# Reading an antibody interface, one mutant at a time

The starting design is an antibody Fv, with heavy-chain (HC) and light-chain (LC) variable domains. Its target is a Micrococcales protein containing the N-terminal domain of a type I restriction-modification M subunit.

Target sequence: MPSKPGANFIWSIANLLRGPYKPKEYGDVVLPMTILRRLDCVLAATKDAVLSEQKRSGDRTAKDLLDVKLRKAAKYSFYNTSPYTLPSLTGDSANIKANLLSYVDGFSDNVRDVFTRFGFEEQVQRLEEANALYLVVQESHRPSPTTREHGVRGRPPGDRRY

Starting design: VH: QVQLVQSGAEVKKPGSSVKVSCKASGGSSSFSRNIYSWVRQAPGQGLEWMGGIFLLLDETNYAQKFQGRVTITADESTSTAYMELSSLRSEDTAVYYCARLTFSGAFDVWGQGTTVTVSS VL: DIQMTQSPSSVSTSVGDRVTITCRASQDISKMLAWYQQKPGKAPKLLIYDASNLESGVPSRFSGSGSGTDFTLTISTLQPEDFATYYCQQSRNEYLTFGGGTKVDIK

Numbering runs sequentially along each chain, not by an antibody scheme, and residues without HC or LC belong to the target. Every structure here is computed, as is every verdict on whether binding rises, falls or holds; nothing is measured.

The heavy chain makes most of the starting contacts. HC Phe103 in CDR-H3 nestles against Ile10, Tyr26, Gly27, Val30 and Leu31, while HC Ile35 and HC Leu101 meet Trp11. CDR-H2 lies along Gly6, Ile10, Thr34, Ile35 and Arg38. LC Tyr49 touches Pro23, and LC Asp50 forms a salt bridge with Arg18. Each mutant is compared with the parent, meaning the best design so far.

## Aspartate at HC 105, proline at LC 92

Q: True or false: aspartate in place of HC Gly105, with proline in place of LC Arg92, would boost predicted affinity.

A: False; predicted affinity drops sharply. The original residues, in CDR-H3 and CDR-L3, only graze Trp11, with LC Arg92 also brushing Asn15. The mutant has no reliable pose. Adding a charged side chain near Trp11 or stiffening the backbone with proline could be disruptive, but the two effects cannot be separated. Neither substitution is kept.

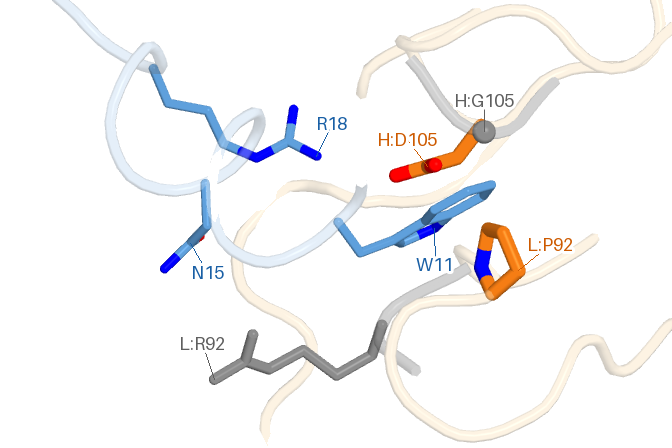
HC Asp105 and LC Pro92 are overlaid on the parent's pose near Trp11, Asn15 and Arg18, with old side chains gray, new ones orange and target residues blue. Each close-up shows one of several predicted models, with close polar atoms joined by dashes; the text follows the consensus of the predictions, so the two can differ.

## Tyrosine at HC 33, valine at HC 57

Q: Is the mutant with tyrosine in place of HC Arg33 and valine in place of HC Leu57 a predicted downgrade from the parent?

A: No, an upgrade. In CDR-H1, the arginine lies against Phe118 and Tyr162, whereas the tyrosine meets Phe118 and Leu31. An aromatic ring plausibly suits these nonpolar neighbors better than a charge does. In CDR-H2, HC Val57 gives up leucine's packing on Thr34 and Arg38 but retains the backbone hydrogen bond to Arg38. Both substitutions carry forward.

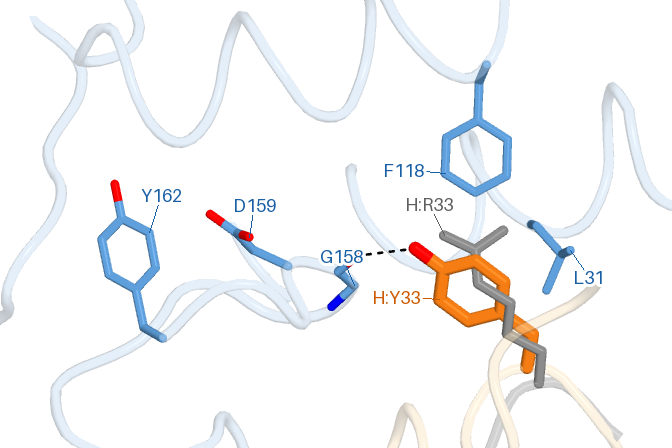
Tyrosine in place of HC Arg33 is shown with Leu31, Phe118 and Tyr162.

## Phenylalanine at HC 56, leucine at HC 102, asparagine at LC 31

Q: Is predicted binding gained or reduced with phenylalanine in place of HC Leu56, leucine in place of HC Thr102 and asparagine in place of LC Lys31?

A: Gained. HC Phe56 adds Leu31 to leucine's contacts with Thr34 and Ile35. HC Leu102 rests against Pro23 and Lys24, where threonine only skimmed Trp11. LC Asn31 brushes Arg18, which lysine did not steadily touch. The pose shifts, moving HC Phe54 from Ile10 to Ala7 and Trp11. Broader nonpolar contact may explain the gain, and all three substitutions stay.

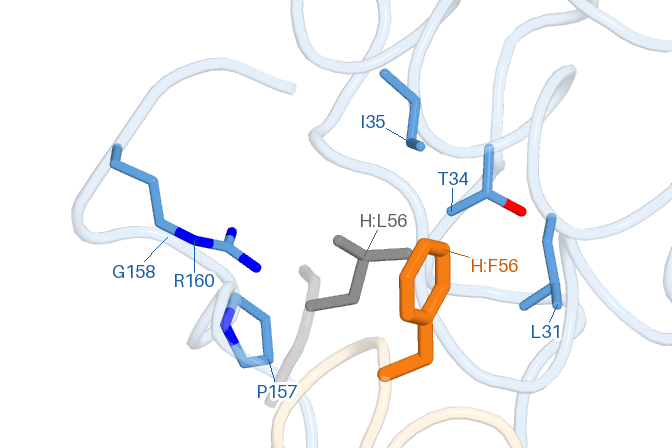
Phenylalanine in place of HC Leu56 is shown with Leu31, Thr34 and Ile35.

## Arginine at HC 30, alanine at HC 60

Q: How would you describe the predicted impact on binding of arginine in place of HC Ser30 and alanine in place of HC Thr60?

A: Positive, most likely. Neither position, in CDR-H1 and CDR-H2, steadily touches the target before or after. Elsewhere, HC Phe54 regains Ile10 and LC Arg92 forms a backbone hydrogen bond to Asn15, so the effect may be indirect. This mutant becomes the parent.

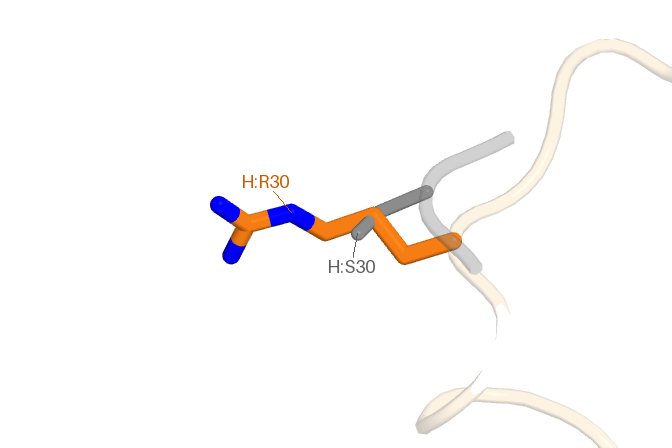
Arginine in place of HC Ser30 is shown with no target residue near enough to draw.

## Histidine at HC 35, tyrosine at HC 54, leucine at HC 59

Q: True or false: histidine in place of HC Ile35, tyrosine in place of HC Phe54 and leucine in place of HC Glu59 would together raise predicted affinity.

A: False; it falls steeply in the prediction. HC His35 loses isoleucine's contact with Trp11, and HC Tyr54 keeps Ile10 and Trp11 but loses Ala7. HC Leu59 still lies against Gly6 and Ala7, yet its hydrocarbon side chain cannot replace glutamate's hydrogen bond to the Ala7 backbone. The pose shifts, and any of these losses could contribute. The parent stands.

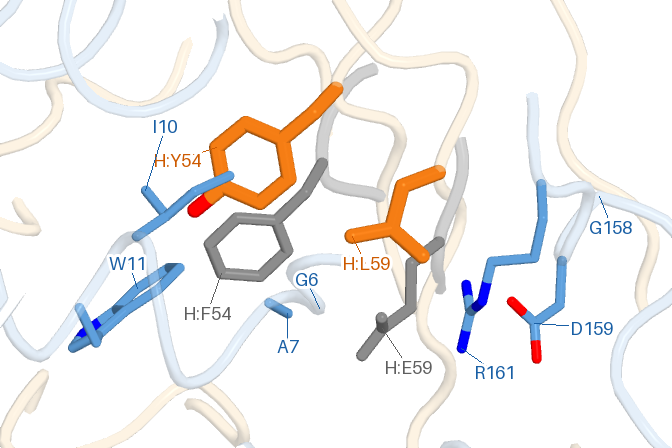
Leucine in place of HC Glu59 and tyrosine in place of HC Phe54 are shown with Gly6, Ala7, Ile10 and Trp11.

## Proline at HC 56, leucine at LC 95

Q: Should proline in place of HC Phe56, with leucine in place of LC Tyr95, be considered a predicted downgrade?

A: No, essentially a lateral move. The phenylalanine reaches Leu31, Thr34, Ile35 and Tyr162, while proline keeps only Leu31 in a shifted pose. LC Leu95, in CDR-L3, loses tyrosine's faint contact with Arg148. The contacts do not explain why so much can go at no evident cost. The parent is retained.

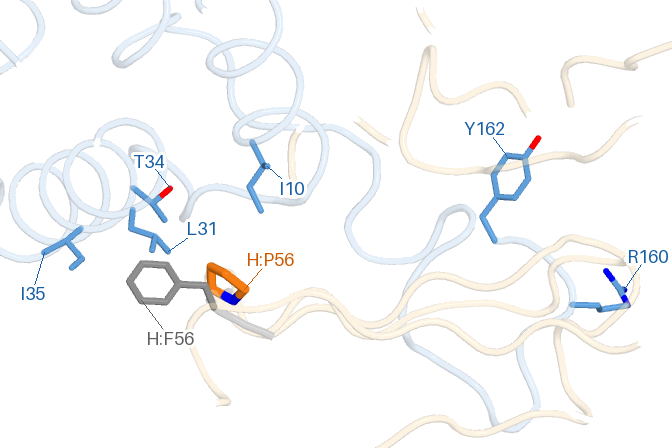
Proline in place of HC Phe56 is shown with Leu31, Thr34, Ile35 and Tyr162.

## Leucine at HC 35, histidine at HC 100

Q: Does the model show binding gained or reduced with leucine in place of HC Ile35 and histidine in place of HC Arg100?

A: Reduced. Leucine touches Trp11, as isoleucine does. Histidine removes a positive charge near Lys24, which might seem helpful, but it makes no steady contact, and HC Leu102 loses Lys24. Subtle changes in loop shape may be responsible. Both substitutions are dropped.

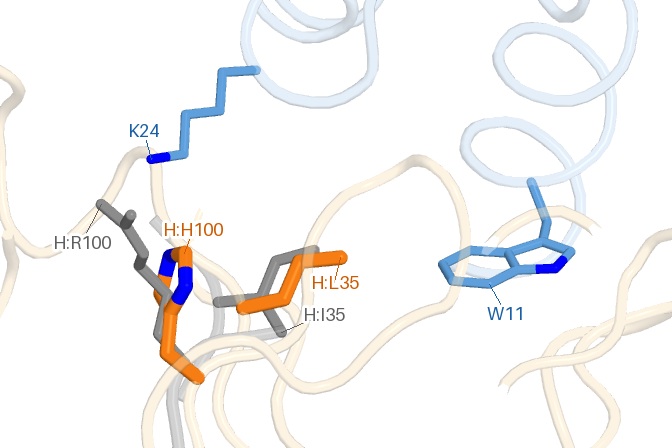
Leucine in place of HC Ile35 and histidine in place of HC Arg100 are shown with Trp11 and Lys24.

## Leucine at HC 35, phenylalanine at HC 57, lysine at HC 102

Q: What is the expected impact on binding of leucine in place of HC Ile35, phenylalanine in place of HC Val57 and lysine in place of HC Leu102?

A: Strongly negative, most likely. In the parent, HC Ile35 meets Trp11, HC Val57 meets Gly6 and Ile10, and HC Leu102 meets Lys24. The mutant finds no dependable pose. A bulky ring might crowd the valine's site, and lysine might repel Lys24, but both ideas are inferences. The parent stays.

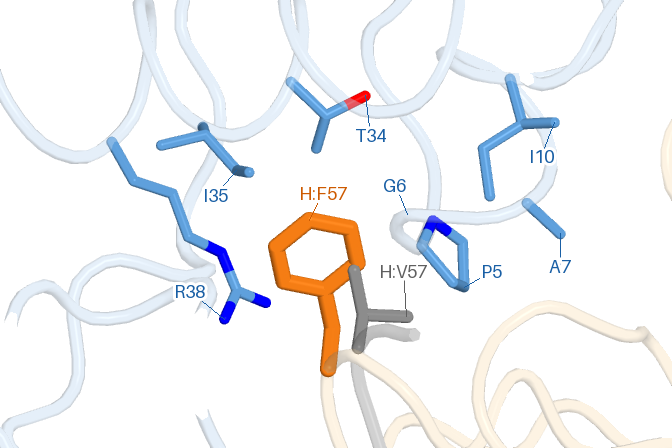
Phenylalanine in place of HC Val57 is shown with Pro5, Gly6, Ile10 and Arg38.

## Leucine at HC 56, asparagine at HC 104

Q: True or false: leucine in place of HC Phe56, with asparagine in place of HC Ser104, would strengthen predicted binding.

A: False; predicted affinity goes down. Leucine holds Leu31 and Thr34 but loses Ile35 and Tyr162. In CDR-H3, asparagine preserves serine's backbone hydrogen bond to Arg18 and its packing on Pro23 and Tyr26. The pose shifts, and light-chain contacts with Trp11, Asn15 and Arg18 are lost. Since the mutant with proline at HC 56 held level, the missing ring alone is a doubtful explanation. Neither substitution is kept.

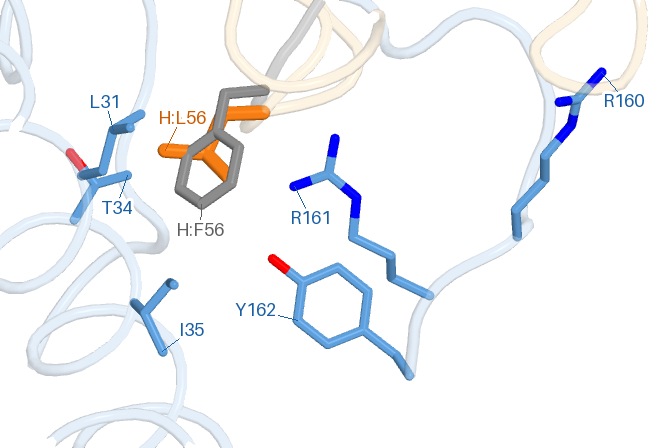
Leucine in place of HC Phe56 is shown with Leu31, Thr34, Ile35 and Tyr162.

## Isoleucine at HC 106

Q: Would isoleucine in place of HC Ala106 make a downgrade from the parent in the predictions?

A: No, an upgrade. Alanine at this CDR-H3 position has no steady contact, while isoleucine reaches Pro23. HC Ser104 also gains a hydrogen bond to the Pro23 backbone. With only one substitution, the credit is clear: the larger nonpolar side chain probably covers the proline ring and steadies the loop. It carries forward.

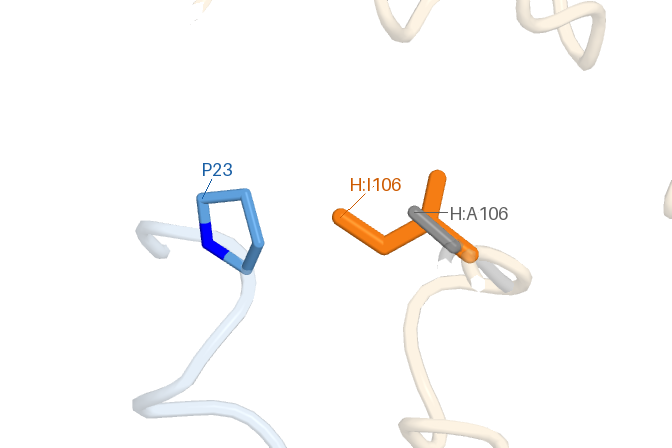
Isoleucine in place of HC Ala106 is shown with Pro23.

## Phenylalanine at HC 58, proline at HC 104

Q: Is computed binding gained or reduced with phenylalanine in place of HC Asp58 and proline in place of HC Ser104?

A: Greatly reduced. HC Phe58 reaches Arg38, Arg160 and Tyr162, where the parent's aspartate has no steady contact. Proline, lacking both a hydroxyl and a backbone NH, loses serine's hydrogen bonds to Arg18 and Pro23, though it gains a backbone bond to Trp11. The pose shifts, and CDR-H2 loses contacts with Ala7 and Ile10. The new contacts apparently do not compensate, and the parent remains.

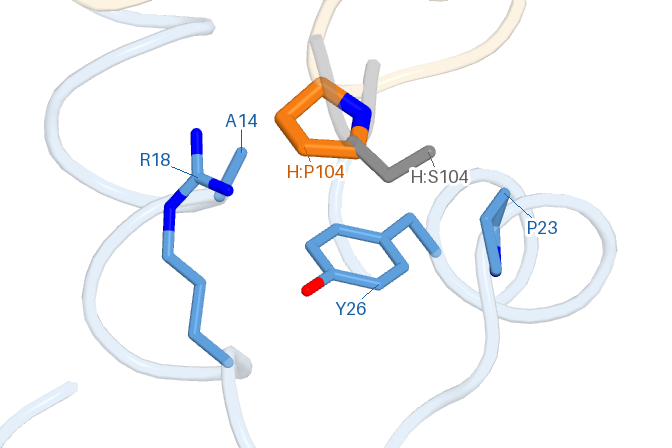
Proline in place of HC Ser104 is shown with Ala14, Arg18, Pro23 and Tyr26.

## Valine at HC 30, arginine at HC 103

Q: How would you describe the modelled effect on binding of valine in place of HC Arg30 and arginine in place of HC Phe103?

A: Negative, most likely. Valine removes a like charge near Arg117 and makes no steady contact. HC Arg103 keeps Ile10, Tyr26, Val30 and Leu31 but loses Gly27 as the pose shifts. A flexible, charged side chain probably fits this largely nonpolar pocket less well than a flat ring. Both substitutions are set aside.

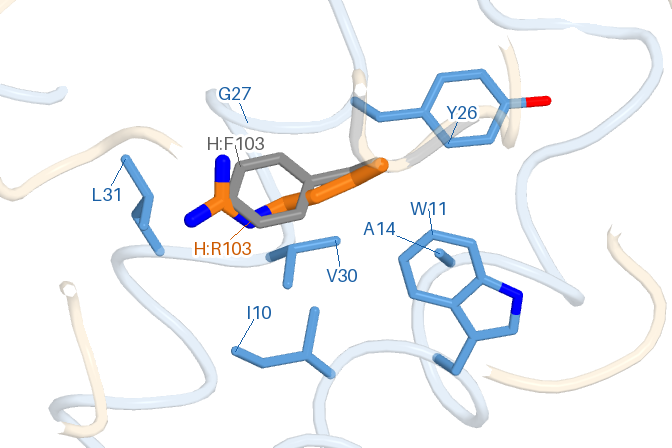
Arginine in place of HC Phe103 is shown with Ile10, Tyr26, Gly27, Val30 and Leu31.

## Isoleucine at HC 103, asparagine at HC 106

Q: True or false: isoleucine in place of HC Phe103, with asparagine in place of HC Ile106, would boost computed affinity.

A: False; computed affinity declines. Like arginine, HC Ile103 misses Gly27 while keeping the other pocket contacts, hinting that shape matters as well as hydrophobicity. Polar HC Asn106 only brushes Pro23, and HC Ser104 loses its hydrogen bond there, undoing what HC Ile106 brought. The parent is unchanged.

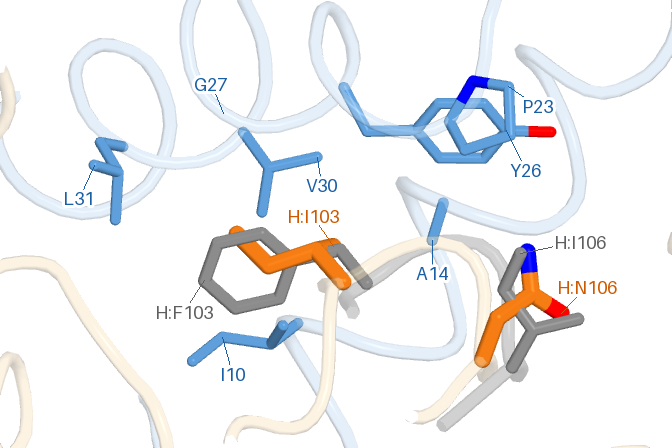
Isoleucine in place of HC Phe103 and asparagine in place of HC Ile106 are shown with Ile10, Pro23, Tyr26, Gly27 and Leu31.

## Proline at HC 30, arginine at HC 104, threonine at LC 95

Q: Is the mutant with proline in place of HC Arg30, arginine in place of HC Ser104 and threonine in place of LC Tyr95 a predicted downgrade?

A: Yes, a large one. HC Arg104 trades serine's hydrogen bonds with Arg18 and Pro23 for bonds to Tyr26 and the Tyr21 backbone. The pose shifts, and LC Asp50 stops packing against Arg18. A long, positive side chain may sit poorly so near that arginine. HC Pro30 and LC Thr95 make no steady contact, though they could act indirectly. None is kept.

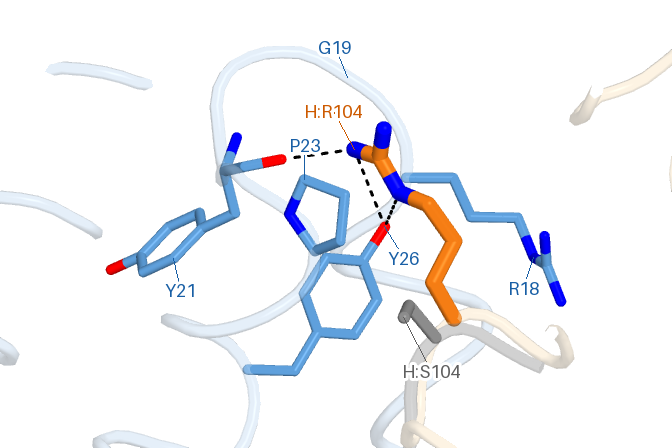
Arginine in place of HC Ser104 is shown with Arg18, Tyr21, Pro23 and Tyr26.

## Tyrosine at HC 34, isoleucine at HC 36

Q: Is predicted binding gained or reduced with tyrosine in place of HC Asn34 and isoleucine in place of HC Tyr36?

A: Neither; it is about the same. These CDR-H1 positions have no steady target contact in either design, which probably explains their tolerance. HC Val57 loses a contact with Pro5 at no apparent cost. The parent stays.

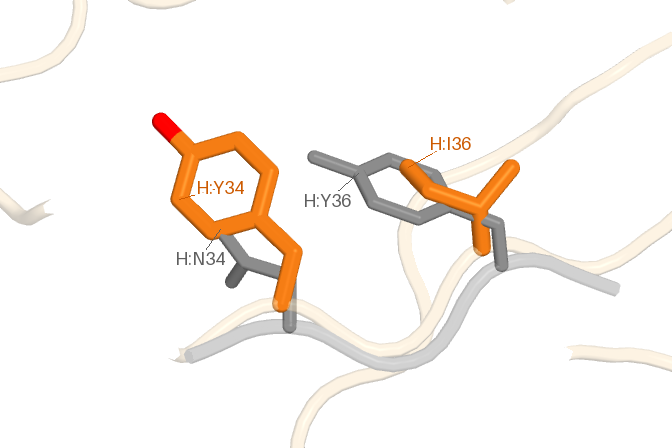
Tyrosine in place of HC Asn34 and isoleucine in place of HC Tyr36 are shown with no target residue close enough to draw.

## Alanine at HC 57 and HC 104, leucine at LC 32

Q: What impact on binding is predicted for alanine in place of HC Val57, alanine in place of HC Ser104 and leucine in place of LC Met32?

A: Negative, most likely. HC Ala57 keeps Gly6 and gains a backbone hydrogen bond to Lys4, but loses Pro5 and Ile10. HC Ala104 still touches Pro23 and Tyr26, without either of serine's hydrogen bonds. LC Leu32, in CDR-L1, keeps Arg18 but loses Asn15. The pose shifts and the LC Asp50 salt bridge breaks, so several losses may add up. The substitutions are dropped.

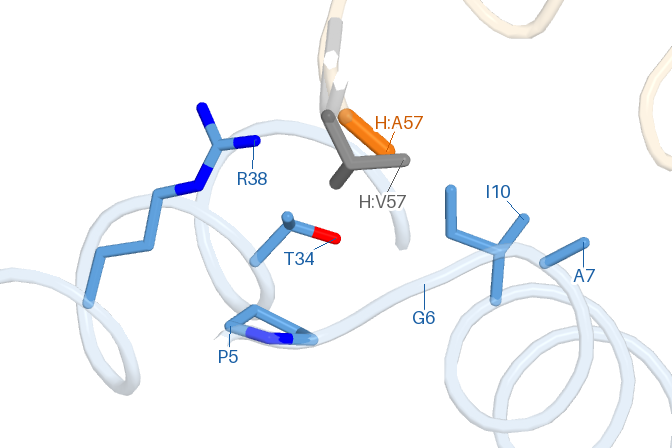
Alanine in place of HC Val57 is shown with Pro5, Gly6, Ala7 and Ile10.

## The resulting design

The best design overall is the mutant that introduced HC Ile106. It also carries HC Arg30, Tyr33, Phe56, Val57, Ala60 and Leu102, plus LC Asn31. It is predicted to bind far better than the starting design, with a confidently modelled interface.

Final design: VH: QVQLVQSGAEVKKPGSSVKVSCKASGGSSRFSYNIYSWVRQAPGQGLEWMGGIFLFVDEANYAQKFQGRVTITADESTSTAYMELSSLRSEDTAVYYCARLLFSGIFDVWGQGTTVTVSS VL: DIQMTQSPSSVSTSVGDRVTITCRASQDISNMLAWYQQKPGKAPKLLIYDASNLESGVPSRFSGSGSGTDFTLTISTLQPEDFATYYCQQSRNEYLTFGGGTKVDIK

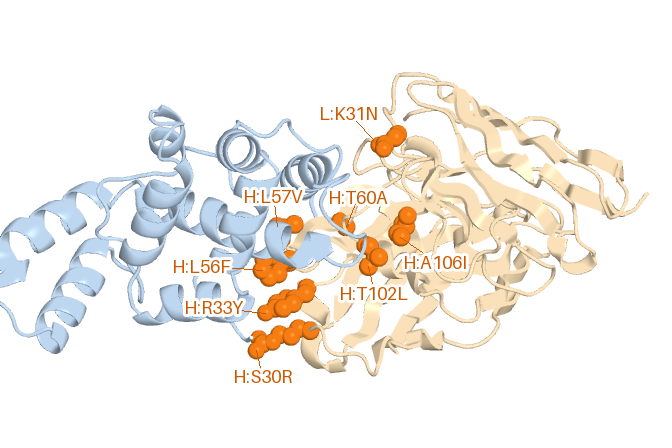
The whole final complex is shown with the target pale blue, the binder pale orange and the side chains that differ from the start as orange spheres.

## What this target wants from a binder

The predictions favor nonpolar coverage of the target's helices. HC Phe103 fills the pocket of Ile10, Tyr26, Gly27, Val30 and Leu31, while HC Phe54 and HC Leu101 cover Trp11. HC Tyr33 and HC Phe56 flank Leu31, although a ring at HC 56 does not appear essential. Medium-sized aliphatic side chains suit the edges: HC Val57 by Pro5, Gly6 and Ile10, and HC Leu102 and HC Ile106 on Pro23. Only the benefit of HC Ile106 is established by a lone substitution.

The favored polar contacts are HC Ser104 with Arg18 and the Pro23 backbone, HC Glu59 with the Ala7 backbone, and LC Asp50 with Arg18. The CDR-L3 backbone adds hydrogen bonds to Trp11 and Asn15.

The predictions argue against replacing HC Ile35, HC Phe103 or HC Ser104, placing a positive charge at HC 102 to 104, or combining aspartate at HC 105 with proline at LC 92. Each warning comes from mutants with several substitutions, so the blame on any one residue remains tentative.